# Redesigning a three-helix minibinder against an HicB family antitoxin

The target is the HicB family antitoxin of a toxin-antitoxin system from Eggerthella, possibly one domain of it.

Target sequence: MSEAGRSNMLSYRGYSTFVRYDTASGRLYGKLEGVRAYVDYELDDRYGSVEEAFREAVDDYLAYCEDAGIVPEKPYSGKFNVRVTPTLHAAAAAKADREGTTLNNVVKEALAAYV

Starting binder, the first reference: MSVEEFEEMAREIRRMARRGESREEVLRALRELKRIFRREFSRDFREAIAYLEAWLERRFRRQ

Co-folded model of the target and the binder:
């Protein structure tokens, strides 16, 4: 299953999407992942591909933000805050020390293994 | 009440506008979406609704 997301995943200007199929309408569609604004797109007669529909949705969102004076939401920057138990924090720090690496790297590798 | 239900309704509203359905019909559907998801305000749909409103406003100005 590791490559399934790539076959239906598109990226453009720092935004990503998973292309979906709506059986009721028979259309390909999706949304920008990781933004609260809910920016969606759908392949219809205006586009030759779902990639075109997705790219236009991103461009339209960014144009909206510029016109409105809003800083566009950045999806999944690779930075986020977490809260863990003190015991888990200490264990991760000890592992980092033993392996000569950083706490960040321990967390990154743990997430990569788990997801 | 789910994010998927919101998304389906929002997508249908955009379809109505793209099909050229009247401003009155589209805005009626938007009001219904807002009424339904106001009860669910513990889920923060404000930014999603704001963008949908802005999208519709831009589209109707082109007409």
């Amino acid at each position: 299953m590791s490559e399934a997301g790539r076959s239906n995943m598109l990226s453009y200007r720092g935004y990503s999407t998973f292309v979906r199929y709506d059986t009721a309408s028979g259309r390909l569609y999706g949304k920008l992942e990781g933004v609260r604004a809910y920016v969606d797109y759908e392949l219809d007669d205006r586009y030759g591909s779902v990639e075109e529909a997705f790219r236009e949705a991103v461009d339209d969102y960014l144009a909206y933000c510029e016109d409105a004076g809003i800083v566009p939401e950045k999806p999944y920057s690779g930075k986020f805050n977490v809260r863990v138990t003190p015991t888990l924090h200490a264990a991760a720090a000890a592992k980092a020390d033993r392996e000569g690496t950083t706490l960040n790297n321990v967390v990154k590798e743990a997430l990569a293994a788990y997801v | 009440m789910s994010v998927e239900e919101f998304e389906e309704m929002a997508r249908e509203i955009r379809r109505m506008a793209r099909r050229g359905e009247s401003r009155e019909e589209v805005l009626r559907a938007l009001r219904e979406l807002k009424r339904i998801f106001r009860r669910e305000f513990s889920r923060d749909f404000r930014e999603a609704i704001a963008y949908l409103e802005a999208w519709l406003e831009r589209r109707f100005r082109r007409q």

Everything said below about structure and binding is computed from modeled complexes of the two proteins; none of it has been measured.

## Step 1: Ala48Leu

This swap is on the binder's third helix. For the Ala48Leu variant, the predicted binding affinity declines sharply, and the reference stays as it was. Ala48 lies against the target's Arg36, the two sharing a backbone-to-backbone hydrogen bond. With Leu48 the model no longer settles on a reliable placement for the binder. The likely reason is size: leucine is much bulkier than alanine, and the backbones are close here.

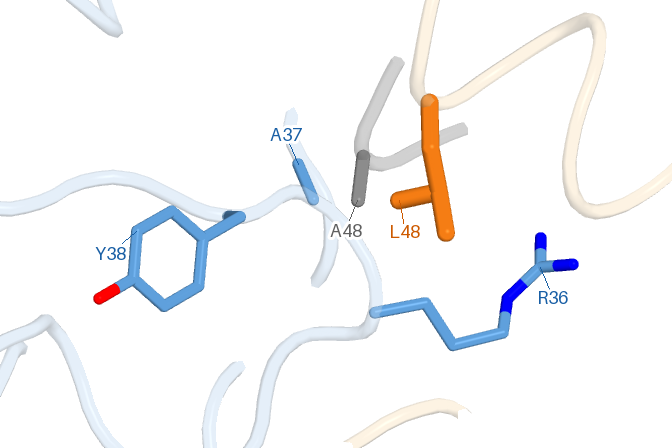
Close-up of Ala48Leu, with the old side chain in gray, the new one in orange and the target's Arg36, Ala37 and Tyr38 in blue. Only one of the repeated predictions is pictured each time, with dashes for its possible hydrogen bonds; only those that persist from model to model count as bonds in the text.

## Step 2: Tyr51His

Residue 51 is also on the third helix. With Tyr51His, the binder is predicted to bind the target far less avidly, so the swap is dropped. Tyr51 packs on the target's Ala37, Val39, Tyr61 and Tyr64 and hydrogen-bonds to its Asp60. The histidine variant has no dependable predicted pose. Histidine's ring is smaller and more polar than tyrosine's, which probably suits this largely apolar and aromatic pocket less well.

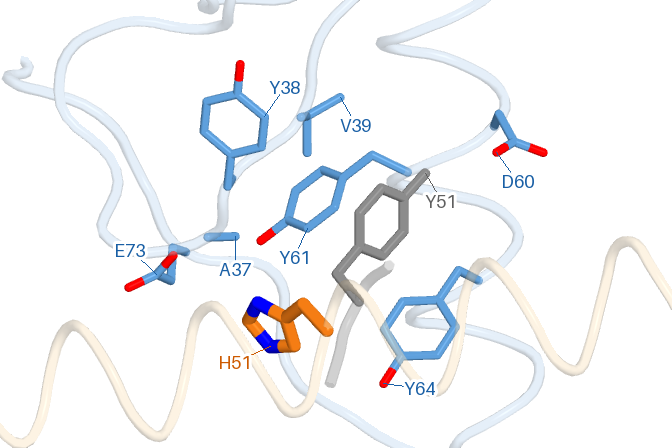
Close-up of Tyr51His, with the target's Ala37, Tyr38, Val39, Asp60, Tyr61, Tyr64 and Glu73.

## Step 3: Arg11Phe

Residue 11 is on the first helix. In terms of binding the target, Arg11Phe presumably makes the binder superior to the reference, and Phe11 is carried forward. Arg11 packs only on the target's Tyr29; Phe11 packs on Tyr29, Arg27, Asp40 and Glu42. Nearby, the binder's Arg18 now touches the target's Tyr41 and Ala48 touches Ala37, while Tyr51 lets go of Ala37. An aromatic side chain plausibly makes better use of the surface around Tyr29 than an arginine that forms no salt bridge there.

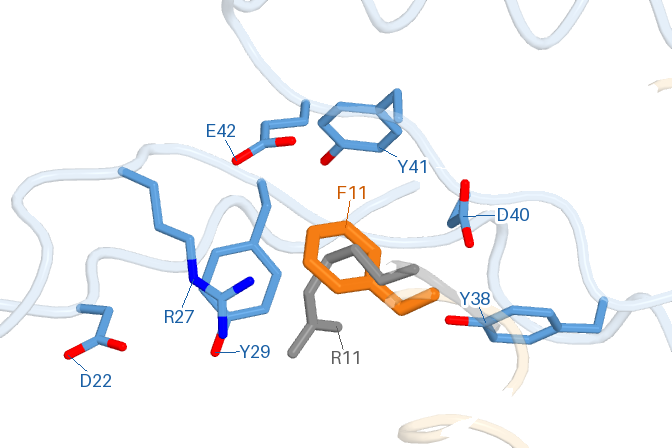
Close-up of Arg11Phe, with the target's Asp22, Arg27, Tyr29, Tyr38, Asp40, Tyr41 and Glu42.

## Step 4: Arg59Trp

This swap is near the end of the third helix. Relative to the reference, Arg59Trp makes the predicted interaction with the target stronger, and Trp59 joins Phe11 in the new reference. Arg59 sits near the target's Arg46, positive beside positive. Trp59 packs on Arg46 instead, which probably trades a repulsion for a favorable contact. The gain comes despite the loss of Arg14's hydrogen bond to the backbone of the target's Tyr38 and of Arg18's packing on Tyr41.

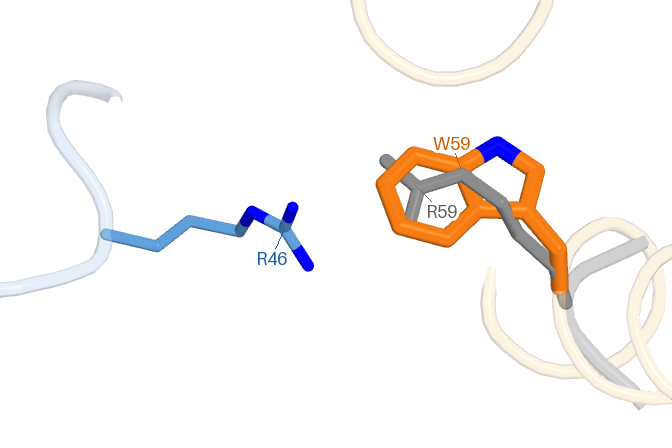
Close-up of Arg59Trp, with the target's Arg46.

## Step 5: Tyr51His on the new reference

The earlier swap returns, now alongside Phe11 and Trp59. Consider Tyr51His: relative to the reference, the predicted affinity of this binder for the target is much lowered, and Tyr51 stays. This time the pose holds. His51 still packs on the target's Val39, Tyr61 and Tyr64 and still hydrogen-bonds to Asp60, but the bond to the backbone of Tyr61 is gone. Elsewhere, the binder's Glu7 no longer packs on Lys31, and Arg36 exchanges its salt bridge with the binder's Glu47 for one with the binder's Asp44. These changes look modest beside so large a drop, so the contacts explain it only in part.

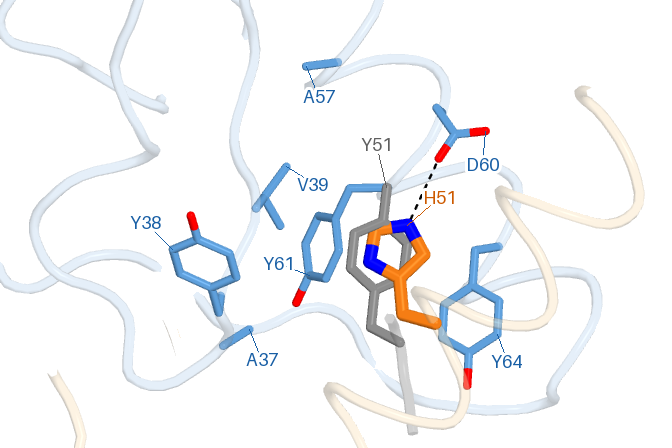
Close-up of Tyr51His in the later reference, with the target's Ala37, Tyr38, Val39, Ala57, Asp60, Tyr61 and Tyr64.

## Step 6: Arg43Glu

Residue 43 is on the third helix. For the Arg43Glu variant, the predicted binding affinity holds steady, and the reference is unchanged. Arg43 makes no lasting contact with the target, whereas Glu43 forms a salt bridge with Arg36. The binder's Glu47 already pairs with that same arginine, so a second acid may add little.

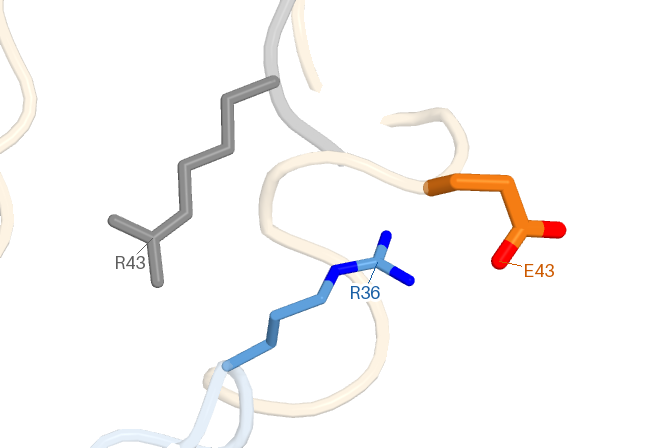
Close-up of Arg43Glu, the old binder laid onto the new pose, with the target's Arg36.

## Step 7: Arg14Trp, Arg15Lys, Arg18Met and Arg43Gly

Three of these swaps are on the first helix and one is on the third. With Arg14Trp, Arg15Lys, Arg18Met and Arg43Gly together, the binder is expected to bind the target far less avidly, and none is kept. In the reference, Arg14 packs on and pairs with the target's Asp40, Arg15 pairs with Asp22 and Glu42 and hydrogen-bonds to Ser25, and Arg18 pairs with Asp40 and Glu42. Arg43 has no steady contact. The variant has no reliable pose. Removing positive charge opposite acidic residues probably hurts, but the swaps cannot be judged separately.

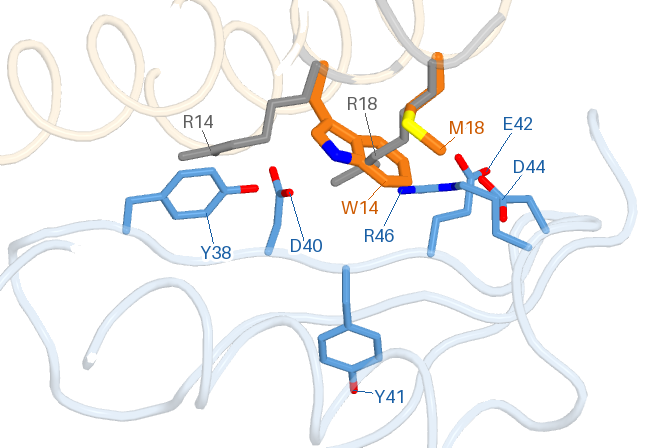
Close-up of Arg14Trp and Arg18Met, the variant laid onto the earlier design's pose, with the target's Tyr38, Asp40, Tyr41, Glu42, Asp44 and Arg46.

## Step 8: Glu47Asp

Residue 47 is on the third helix. In terms of binding the target, Glu47Asp presumably leaves the binder on par with the reference, which stands. Glu47 pairs with the target's Arg36 but also lies near its Glu73, a like charge. Asp47 loses the salt bridge, perhaps because its side chain is shorter, and packs on Ala37 while staying near Glu73. That salt bridge seems to carry little weight.

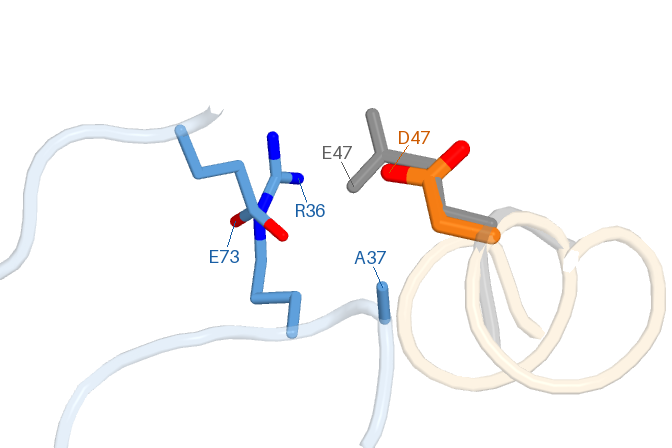
Close-up of Glu47Asp, with the target's Arg36, Ala37 and Glu73.

## Step 9: Arg14Leu, Arg18Trp, Arg43His and Tyr51Leu

These swaps span the first and third helices. Relative to the reference, Arg14Leu, Arg18Trp, Arg43His and Tyr51Leu together make the predicted interaction with the target much weaker, and all are dropped. They remove the arginines facing the target's Asp40 and Glu42, along with the tyrosine that packs on Val39, Tyr61 and Tyr64 and hydrogen-bonds to Asp60. No trustworthy pose remains. Lost charge pairing and a lost aromatic ring may both contribute, though nothing here separates them.

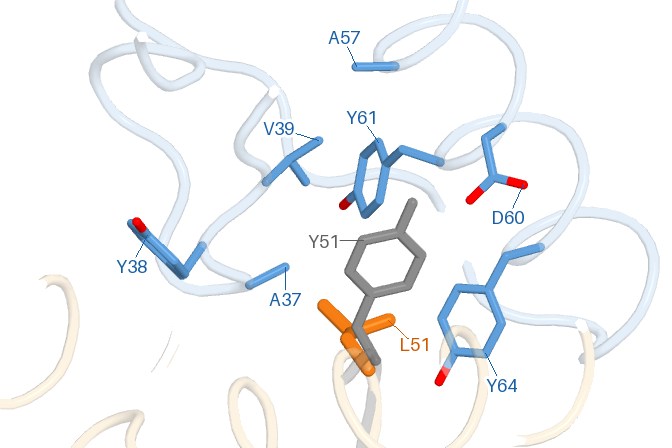
Close-up of Tyr51Leu, the variant laid onto the earlier design's pose, with the target's Ala37, Tyr38, Val39, Ala57, Asp60, Tyr61 and Tyr64.

## Step 10: Ala48Asp

Position 48 comes up again. Consider Ala48Asp: relative to the reference, the predicted affinity of this binder for the target is neither raised nor lowered, and Ala48 remains. Alanine packs on the target's Ala37; Asp48 packs on Ala37 and Tyr38, and its side chain hydrogen-bonds to Tyr38's backbone. The binder's Phe6 also gains packing on Tyr38. Against this, the binder's Arg43 now lies near the target's Arg36, although it hydrogen-bonds to that residue's backbone. The crowding of like charges may offset the gains.

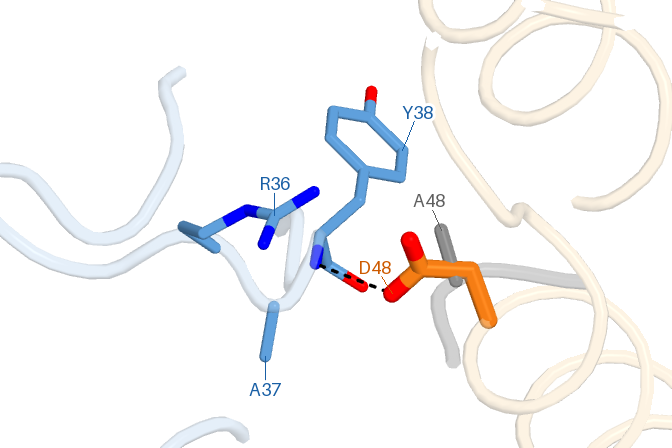
Close-up of Ala48Asp, with the target's Arg36, Ala37 and Tyr38.

## Step 11: Arg43Glu, Glu47Leu, Ala48Ser and Ala54Gly

All four swaps are on the third helix. For the variant with Arg43Glu, Glu47Leu, Ala48Ser and Ala54Gly, the predicted binding affinity improves, and all four join Phe11 and Trp59 in the reference. Glu43 packs on the target's Arg36, Leu47 packs on Ala37, and Ser48 packs on Tyr38 while its side chain hydrogen-bonds to that residue's backbone. The binder's Asp44 now pairs with Arg36. In exchange, position 54 no longer packs on Tyr64, and Tyr51 loses its bond to Tyr61's backbone. Leu47 also takes a negative charge away from the target's Glu73, which may help. Arg43Glu alone changed little earlier, but the credit cannot be divided among the rest.

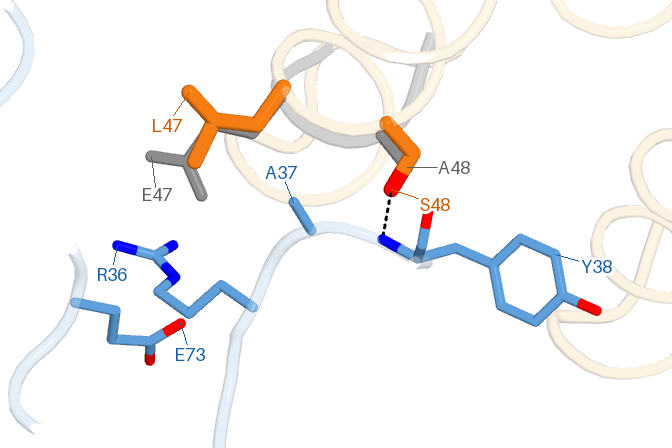
Close-up of Ala48Ser and Glu47Leu, with the target's Arg36, Ala37, Tyr38 and Glu73.

## Step 12: Glu5Asp

Residue 5 is on the first helix. With Glu5Asp, the binder may well bind the target just as before, so Glu5 stays. Neither side chain has a steady contact with the target. Arg18 exchanges its salt bridge with the target's Asp40 for one with the target's Asp44, one acid for another. An unchanged charge away from the contact surface would be expected to matter little.

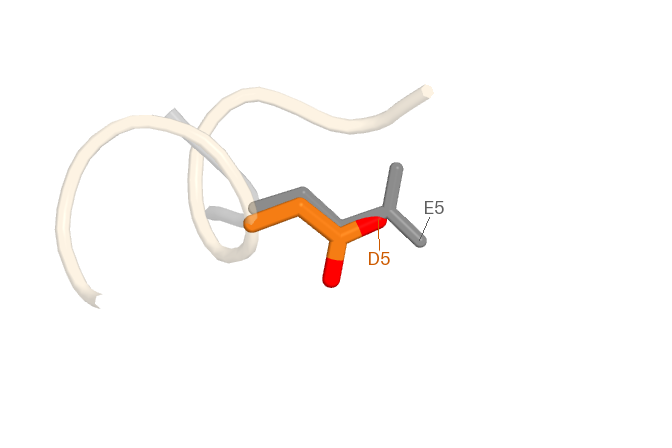
Close-up of Glu5Asp, where no target residue is close enough to be drawn.

## Step 13: Asp44Ala

This swap is on the binder's third helix. In terms of binding the target, Asp44Ala presumably makes the binder neither better nor worse than the reference, which is kept. Asp44 packs on and pairs with the target's Arg36; Ala44 keeps the packing but, having no charge, loses the salt bridge. As with Glu47Asp, losing a salt bridge to Arg36 appears to cost little.

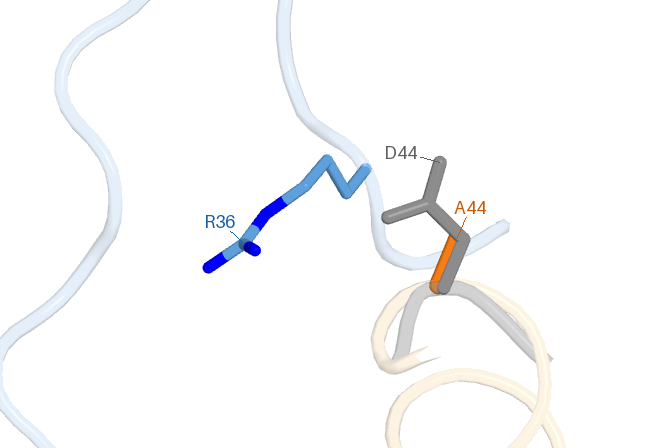
Close-up of Asp44Ala, with the target's Arg36.

## Step 14: Val26Thr

Residue 26 is on the second helix. Relative to the reference, Val26Thr makes the predicted interaction with the target neither stronger nor weaker, and Val26 stays. Neither residue contacts the target steadily, which fits the flat result.

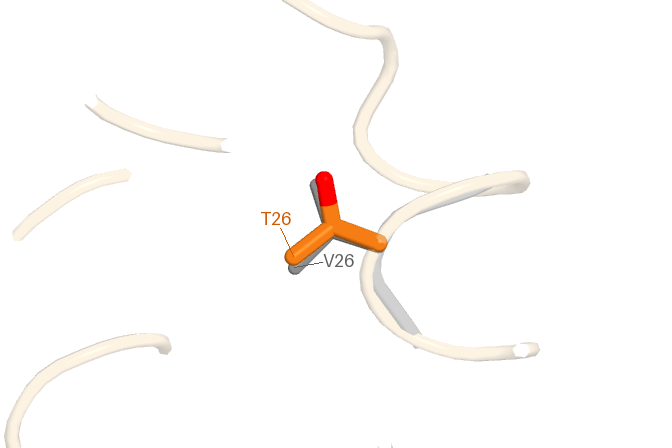
Close-up of Val26Thr, where no target residue is close enough to be drawn.

## Step 15: Arg18His

This swap is on the first helix. Consider Arg18His: relative to the reference, the predicted affinity of this binder for the target is lowered, and Arg18 is retained. Arg18 pairs with the target's Asp40 and Glu42. His18 gives up both and instead packs on and hydrogen-bonds to Arg46. Also lost are Glu7's backbone hydrogen bond to Tyr38, Arg15's bond to Ser25 and Tyr51's bond to Asp60. Histidine is shorter and often uncharged, so it is probably a poor stand-in opposite these acids.

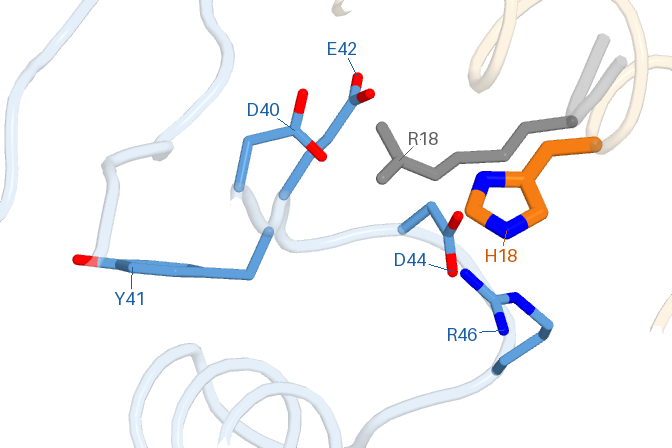
Close-up of Arg18His, with the target's Asp40, Tyr41, Glu42, Asp44 and Arg46.

## Step 16: Phe6Leu, Glu7Met, Arg14Phe and Arg15Glu

All four swaps are on the first helix. For the variant with Phe6Leu, Glu7Met, Arg14Phe and Arg15Glu, the predicted binding affinity falls steeply, and none is adopted. Phe6 only grazes the target's Tyr38, but Glu7 pairs with Lys31, Arg14 with Asp40, and Arg15 with Asp22 and Glu42. The variant has no settled pose. Arg15Glu would set negative charge against negative, a likely contributor, though the swaps were not tested apart.

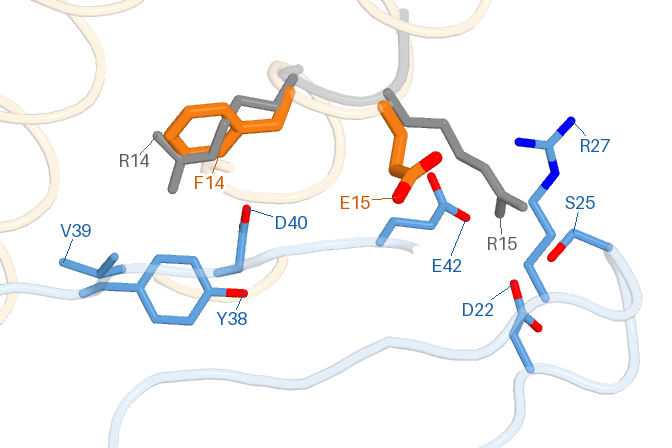
Close-up of Arg15Glu and Arg14Phe, the variant laid onto the earlier design's pose, with the target's Asp22, Ser25, Arg27, Tyr38, Val39, Asp40 and Glu42.

## Step 17: Ser48Tyr

Position 48 now starts from serine. With Ser48Tyr, the binder is predicted to bind the target far less avidly, so Ser48 stays. Serine packs on the target's Tyr38 and hydrogen-bonds to its backbone; with tyrosine, the model finds no convincing placement. As with Ala48Leu, bulk is the likely problem.

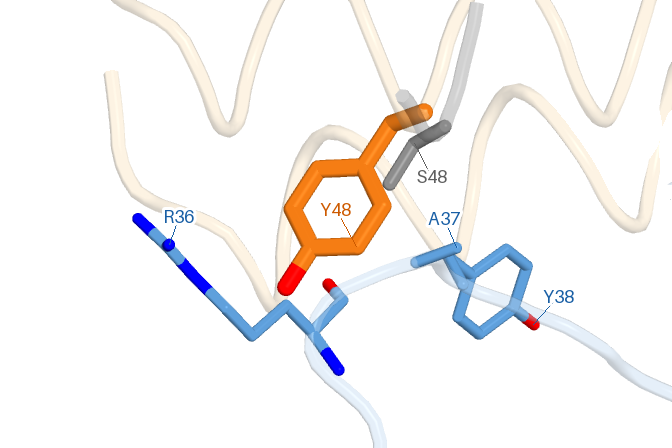
Close-up of Ser48Tyr, the variant laid onto the earlier design's pose, with the target's Arg36, Ala37 and Tyr38.

## The final design

The best design overall is the one from step 11, carrying Arg11Phe, Arg43Glu, Glu47Leu, Ala48Ser, Ala54Gly and Arg59Trp. Its predicted affinity is far stronger than that of the starting binder.

Final binder: MSVEEFEEMAFEIRRMARRGESREEVLRALRELKRIFRREFSEDFRLSIAYLEGWLERWFRRQ

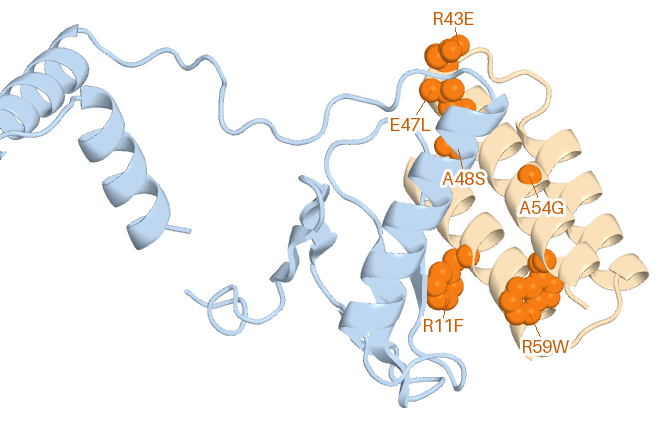
The whole final complex, target pale blue and binder pale orange, with the side chains that differ from the start shown as orange spheres.

## What this target wants from a binder

On the first helix, the predictions favor an aromatic residue at position 11, beside the target's Tyr29, and positive charge facing its Asp22, Asp40 and Glu42. Arg18 has the clearest support, since swapping it alone weakens predicted binding. Arg14 and Arg15 changed only in groups that failed, so their case is plausible but not isolated. The same holds for Glu7, which pairs with Lys31.

On the third helix, Tyr51 looks hardest to replace: histidine fails there in both settings, and leucine fails as part of a group. Position 48 favors a small side chain. Alanine, serine and aspartate are all accommodated, while leucine and tyrosine are not. At position 59, tryptophan against the target's Arg46 is favored over arginine.

Around the target's Arg36, positions 43, 44 and 47 look forgiving, and no single salt bridge there seems essential. Leu47 belongs to a winning group, but its own share is unknown, as are those of Ser48 and Gly54.

What the predictions advise against is bulk at position 48, loss of the tyrosine at 51, and loss of positive charge opposite the target's acidic strand residues. Conservative swaps away from the contact surface, such as those at positions 5 and 26, are expected to change little.